# Side-chain edits in a minibinder against a Knr4/Smi1-like protein

The starting design was a 91-residue minibinder that had no reliably predicted position on its target, a Knr4/Smi1-like domain-containing protein from Pseudomonadota. All structures described here were predicted, and all outcomes were computed from them rather than measured.

Target sequence: MDLDTLTKTVHSASRKKFFRQKPMFTPYRATSLDELEAVERKIGVAMPGDLRRWILALGYGDIDEDLSFREEWFVAIESGELKGGALFAQDTLGNFYGFDICGCIYFFSRSAPVFSKLSESFSEFIEELVRRDYRILDWVDALATQRYEW

Starting design: MKKEELKKLAKIAKKIINAAKELGAEVIDIEPMEIGGKLFIFVTIKVDDRLYFLRFLYEDGKIVDPHIFGSDNEKVKKIAEKIKEINNELK

Predicted structure:
Amino acid sequence: MDLDTLTKTVHSASRKKFFRQKPMFTPYRATSLDELEAVERKIGVAMPGDLRRWILALGYGDIDEDLSFREEWFVAIESGELKGGALFAQDTLGNFYGFDICGCIYFFSRSAPVFSKLSESFSEFIEELVRRDYRILDWVDALATQRYEW
Amino acid sequence: MKKEELKKLAKIAKKIINAAKELGAEVIDIEPMEIGGKLFIFVTIKVDDRLYFLRFLYEDGKIVDPHIFGSDNEKVKKIAEKIKEINNELK
């Protein structure tokens, strides 16, 4: 499924909560190409093209109130195996999500300083998240433990 | 967590904020968290308009074993060591 289709899918999705339907994506702030380029210059890291297109289309915001896309989460990874990548999102348990130099997407545990690969691209990350009914915390809780410092 | 330990952690948090500030770091968040029977203190700091994430082990009333997530920045290393020095002010 391509990114444009995934973006529309997530934008139109909702979750039943008691007696109402709640939007899956809760926007926080729109952004522009110029603003995203400024973020990249600030951190010294170019984001994957599909992540850039995602944020341009939806803006910053939250998926299912569990996964938060915010400008302040863009933090360069300056050491270790994934040096040259960056973080871009945080979940409600304080764990981070990031990309490496190849655009692969990783989960970064804060409670144990370990990381795990989630997907080969941001589009694949979103496609898998949609397949898992947006339940990011269940997904990462089921990952096998790996001890790599991040 | 016991009430007296929470009082100690609050005092430690104030000292962390002051220690970081002495080296030009703003503390954004301090979160104690128990993991595997150990108590860790997670500290988020802002330095030169960038965020850095630190973790300390809280053991026997002291903070030890600093860890800097995803960075080897020397200024941040000095800040982590400055924060650890608050142990000299703890009872």

Each variant was built from, and compared with, the best design so far, called the baseline. Edits always refer to the binder.

## 1. R55I

R55I, in the third strand, scored below the starting design, which remained the baseline. Neither design could be placed on the target with confidence, so no contact explained the cost of exchanging arginine for a branched hydrophobic residue.

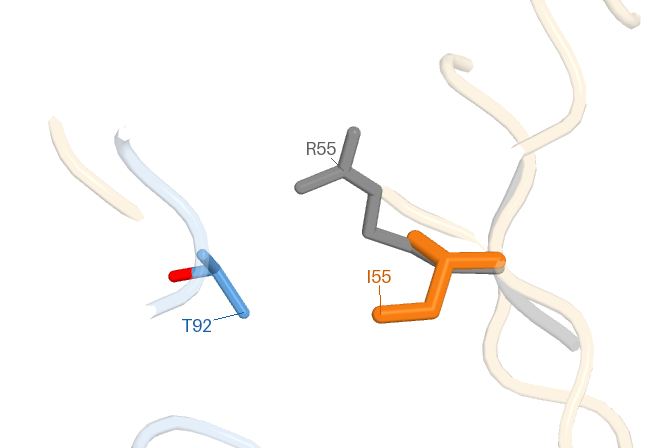
R55I near target Thr92, with the old binder laid onto the new pose (old side chain gray, new one orange, target residues blue). Only one of the repeated predictions is pictured each time, with dashes for its possible hydrogen bonds; the description keeps to bonds found in a majority of the models.

## 2. F69L+G70N

With the loop edits F69L+G70N, the modelled interaction became much stronger, and both were carried forward. The binder now adopted a defined pose. Its Leu69 rested against target Phe96 and made a backbone hydrogen bond to target Trp150, while its Asn70 bonded backbone to backbone with target Glu78. Leucine may have fitted the aromatic surface better, or replacing glycine may have steadied the loop; the two contributions were not separated.

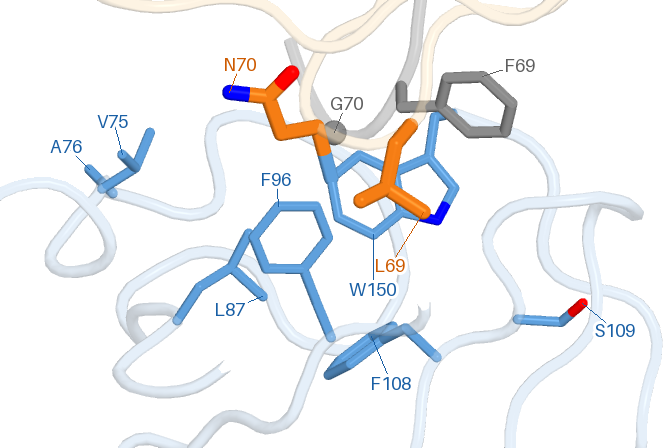
F69L+G70N among target residues including Val75, Leu87, Phe96 and Trp150.

## 3. F40T+N73Y

Computed binding fell sharply with F40T+N73Y. In the baseline, binder Phe40 in the second strand lay against target Ser111, while binder Asn73 in the loop only grazed target Glu78. The variant had no dependable pose. Either lost aromatic packing or added bulk in the loop could have been responsible.

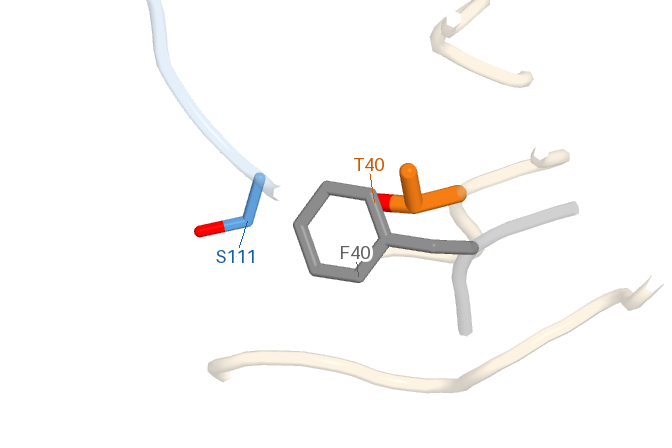
The F40T edit beside target Ser111.

## 4. D72N

The loop edit D72N had a large positive predicted effect and entered the baseline. Aspartate and asparagine both made a backbone hydrogen bond to target Ser79 and packed against target Ser79 and Trp150, so the contacts did not explain the gain. Removing a negative charge near target Glu78 may have helped, at least in this sequence background.

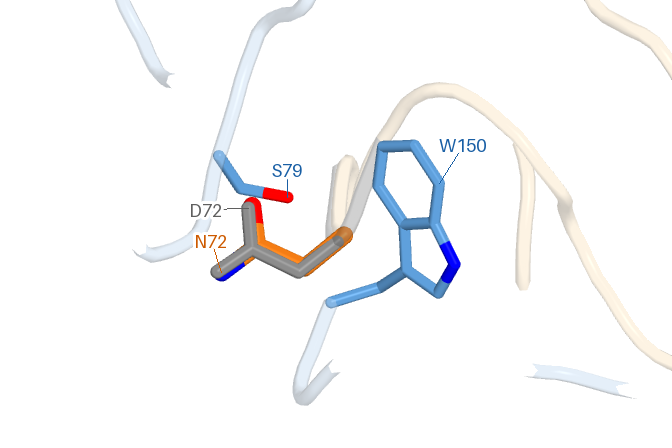
D72N with target Ser79 and Trp150.

## 5. S71Y

S71Y, in the same loop, made the modelled interaction far weaker. Binder Ser71 had lain against target Glu78 and hydrogen-bonded to it, whereas the tyrosine variant could not be placed reliably. Tyrosine retains a hydroxyl but carries it beyond a large ring, which probably did not fit where serine had.

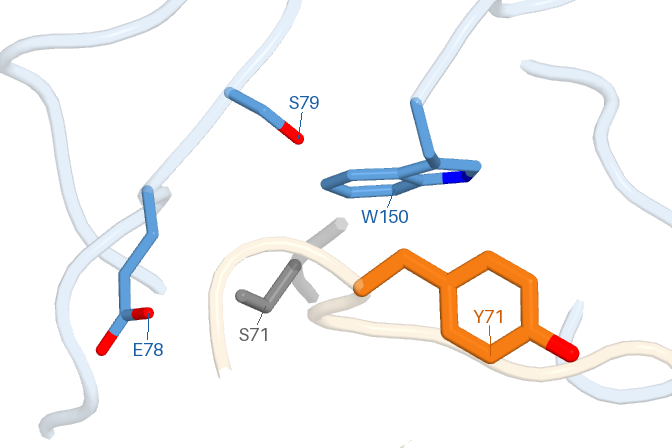
S71Y laid onto the earlier design's pose, with target Glu78, Ser79 and Trp150.

## 6. Y52K+I68V

Y52K+I68V scored below the baseline. In the binder's third strand, Lys52 formed a salt bridge with target Glu78 in place of the hydrogen bond and packing of Tyr52, and binder Arg50 lost its own bridge to that glutamate. Binder loop residue 68 only brushed target Trp150 in either form. The new charge pair thus appeared to displace an existing one, although a cost from the valine could not be excluded.

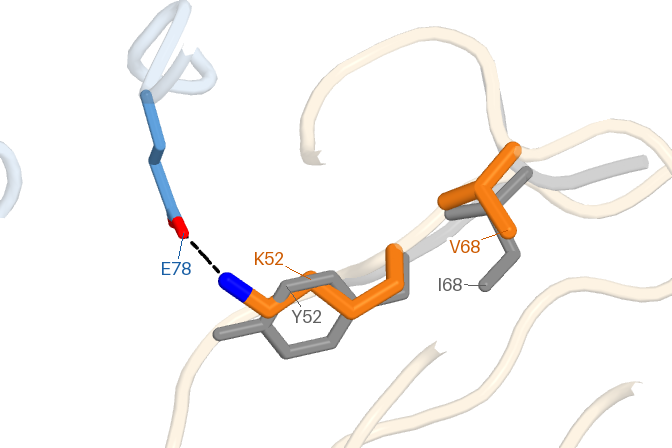
Y52K+I68V shown with target Glu78.

## 7. I35A+R55E

The predicted effect of I35A+R55E was strongly negative. Binder Ile35, in the first strand, had made marginal contact with target Leu93 and Ser111, while binder Arg55 had packed against that serine and hydrogen-bonded to its backbone. No well-defined pose remained. Glutamate cannot donate such a bond as arginine can, which offered a plausible cause, but the edits were not tested apart.

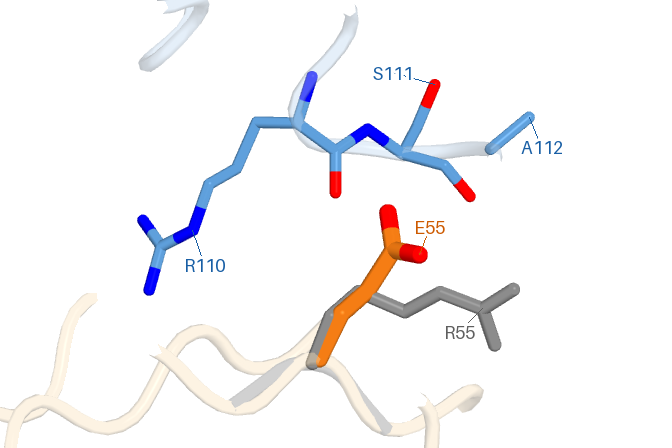
R55E laid onto the earlier design's pose, with target Arg110, Ser111 and Ala112.

## 8. R50N

Computed binding went down with R50N, in the third strand. Binder Arg50 had formed a salt bridge with target Glu78, but the shorter, neutral asparagine kept no consistent contact with the target. This single edit suggested that a long, positive side chain was useful here.

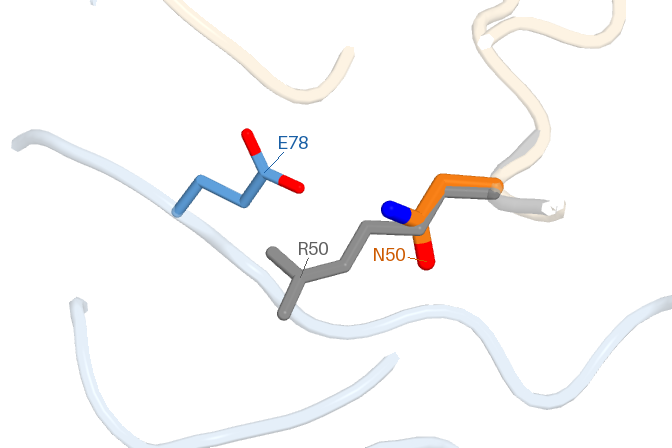
R50N and target Glu78.

## 9. L54I

L54I, also in the third strand, weakened the modelled interaction. Binder Leu54 had made a backbone hydrogen bond to target Arg110, which Ile54 scarcely reached. Isoleucine branches closer to the main chain and may have shifted the strand enough to break that bond.

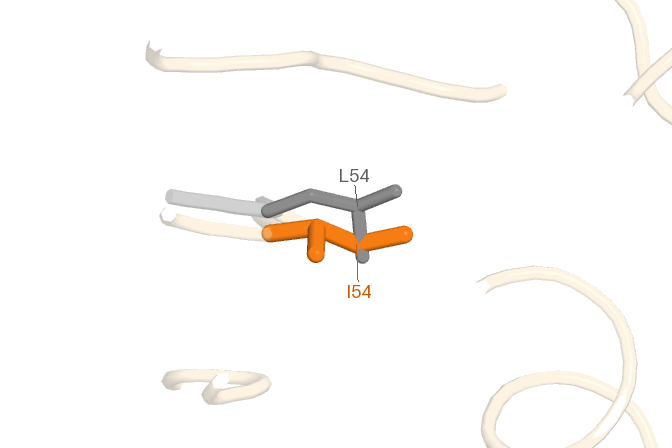
L54I, with no target residue near enough to be drawn.

## 10. V43E+R55L

V43E+R55L scored far below the baseline. Binder Val43, in the second strand, had lightly touched target Arg110, so glutamate might have offered a charge partner, yet the binder's placement became uncertain. Leucine could not reproduce the hydrogen bond from binder Arg55 to the backbone of target Ser111. Either edit, or both, could have caused the decline.

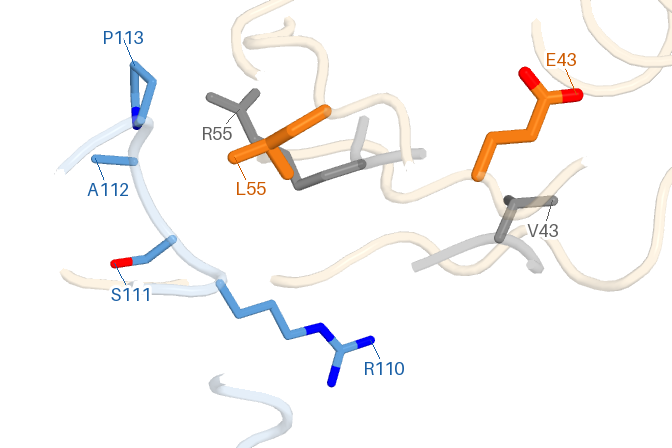
V43E+R55L beside the target stretch from Arg110 to Pro113.

## 11. Y52K+S71N

Y52K+S71N brought a steep drop in computed binding. Binder Tyr52 and Ser71 had each packed against target Glu78 and hydrogen-bonded to it, and without them no convincing pose emerged. Both replacements can donate hydrogen bonds, so side-chain geometry probably mattered here as well as polarity.

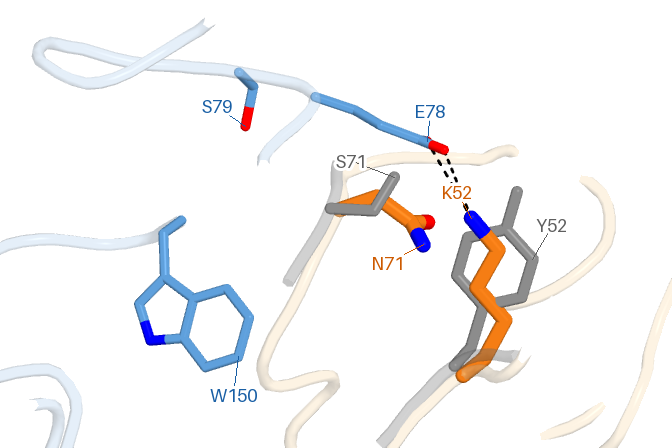
Y52K+S71N with target Glu78, Ser79 and Trp150.

## 12. H67Y

The modelled interaction grew stronger with the loop edit H67Y, which was carried forward. Binder His67 had contacted target Pro113 and Trp150. Tyr67 instead lay along target Arg110, Ser111, Ala112 and Pro113 and hydrogen-bonded to the backbone of target Ser109 and Ala112. The longer side chain apparently suited this target loop, covering it with a ring while reaching its main chain with a hydroxyl.

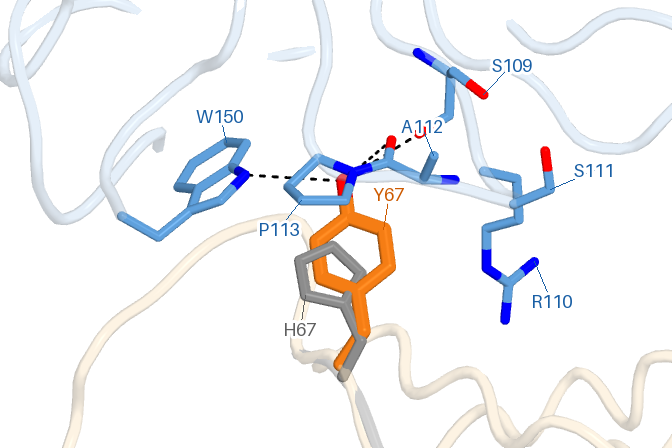
H67Y with target Ser109 through Pro113, and Trp150.

## 13. V43Y

V43Y had a large negative predicted effect. Binder Tyr43 gained a backbone hydrogen bond to target Arg110, which valine had only skimmed, but binder Tyr67 lost its packing against target Arg110 and Ser111. The added bulk may have disturbed a neighbouring fit that was worth more than the new bond.

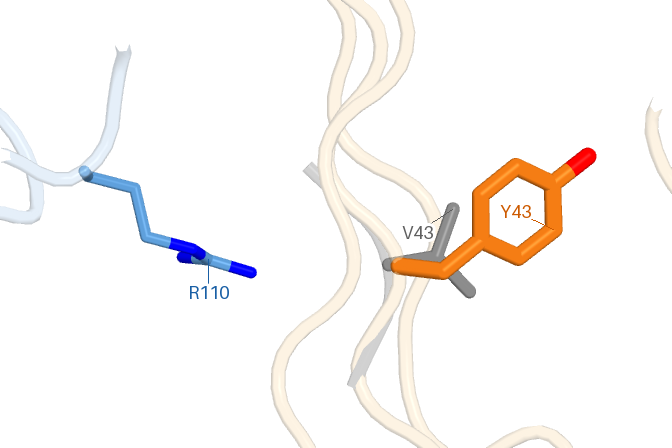
V43Y next to target Arg110.

## 14. F53E+N73L

With F53E+N73L, computed binding went far down. Binder Phe53, in the third strand, had nestled against target Trp73, Val75, Leu87 and Phe96, whereas binder Asn73 had hardly met target Glu78. The variant lacked a trustworthy pose. Bringing a carboxylate to that hydrophobic patch was the likelier cause, though it was not isolated.

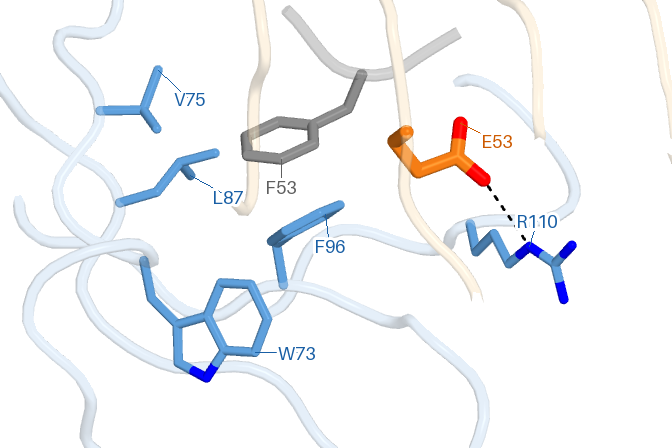
F53E with target Trp73, Val75, Leu87, Phe96 and Arg110.

## 15. V43Q+L69F

V43Q+L69F left the modelled interaction much weaker. Binder Gln43 gained a backbone hydrogen bond to target Arg110. Binder Phe69 kept leucine's packing against target Phe96, Arg110 and Trp150 but lost the backbone bond to Trp150.

Elsewhere, binder Tyr52 let go of target Glu78, and binder Phe53 of target Trp73. New contacts from binder Phe42 to target Ser111, and from binder Asn70 to the backbone of target Ala76 and Glu78, did not compensate. The pattern suggested that one or both larger side chains had shifted the interface.

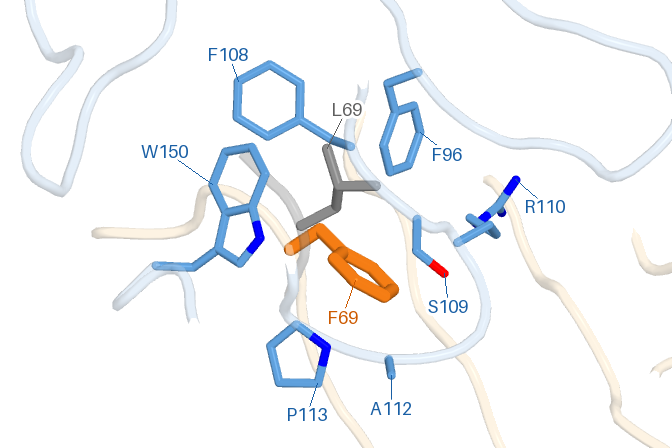
L69F among target residues including Phe96, Phe108, Arg110 and Trp150.

## 16. N72D

The reversion N72D scored about level with the baseline, and Asn72 was retained. Aspartate kept the backbone bond and packing with target Ser79 but lost asparagine's packing and hydrogen bond with target Trp150, and binder Tyr67 no longer lay against target Arg110. The contacts did not explain why this mattered so little after the large gain from D72N. Tyr67, acquired in between, may have made the binder less dependent on this position.

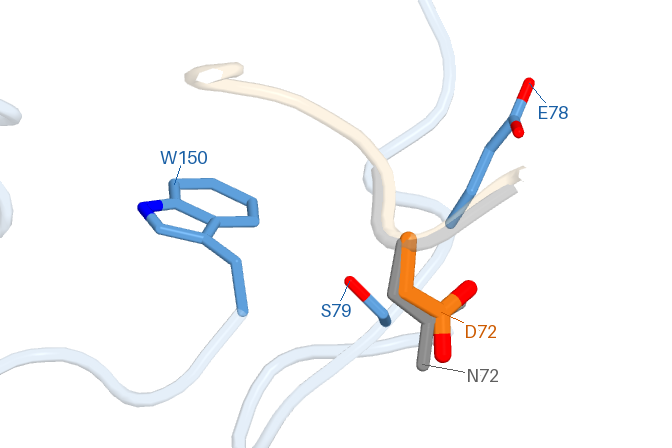
N72D with target Glu78, Ser79 and Trp150.

## 17. F42D

F42D, in the second strand, lowered computed binding. Binder Asp42 still packed against target Arg110 and added a salt bridge to it. However, binder Phe40 lost its packing on target Ser111, binder Arg55 moved its hydrogen bond from that serine's backbone to the backbone of target Leu93, and binder Tyr67 lost its bond to target Ser109. Binder Ile35 and Phe53 gained packing against target Leu93 and Arg110, respectively, but the rearrangement apparently cost more than it returned.

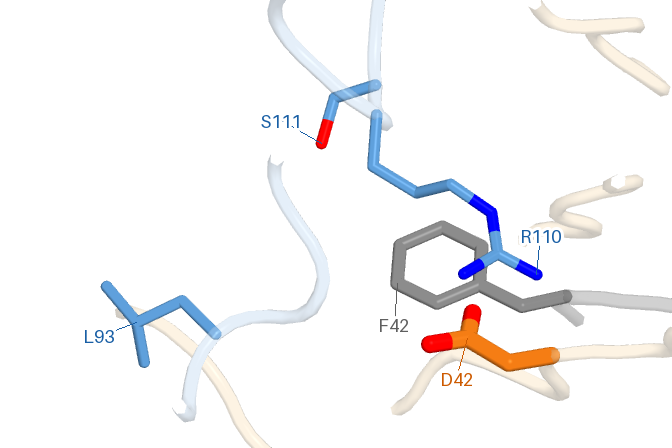
F42D with target Leu93, Arg110 and Ser111.

## The resulting design and the target's preferences

The best design was variant 12, which carried H67Y+F69L+G70N+D72N. It scored far above the starting design and had a confidently predicted interface.

Final design: MKKEELKKLAKIAKKIINAAKELGAEVIDIEPMEIGGKLFIFVTIKVDDRLYFLRFLYEDGKIVDPYILNSNNEKVKKIAEKIKEINNELK

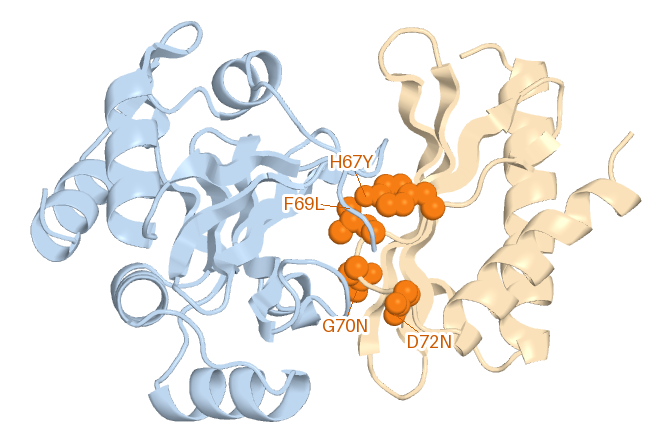
The whole final complex, with the target pale blue, the binder pale orange and the side chains that differ from the start as orange spheres.

The predictions favored an interface carried mainly by the binder's third strand and its loop from Tyr67 to Asn72. Binder Phe53 covered the hydrophobic patch of target Trp73, Val75, Leu87 and Phe96, with binder Leu69 alongside on target Phe96 and Trp150. An aromatic ring at 53 and a medium-sized aliphatic residue at 69 appeared preferable, although that evidence came from paired edits.

Around target Glu78, the models favored a long positive side chain at binder position 50, tyrosine at 52 and a small hydroxyl-bearing residue at 71, supported by the backbone of Asn70. Asparagine at binder position 72 matched or surpassed aspartate, depending on the background. The target loop from Ser109 to Pro113 was best served by binder Tyr67 and Arg55, which bonded to its backbone, together with leucine at 54, phenylalanines at 40 and 42, and a compact valine at 43.

The predictions argued against bulk at binder positions 43 and 71, isoleucine at 54, aspartate at 42 and, less directly, a charge at 53 or the loss of Arg55. They also gave no reward for a new salt bridge or hydrogen bond that came at the expense of established contacts with target Glu78 or Ser111.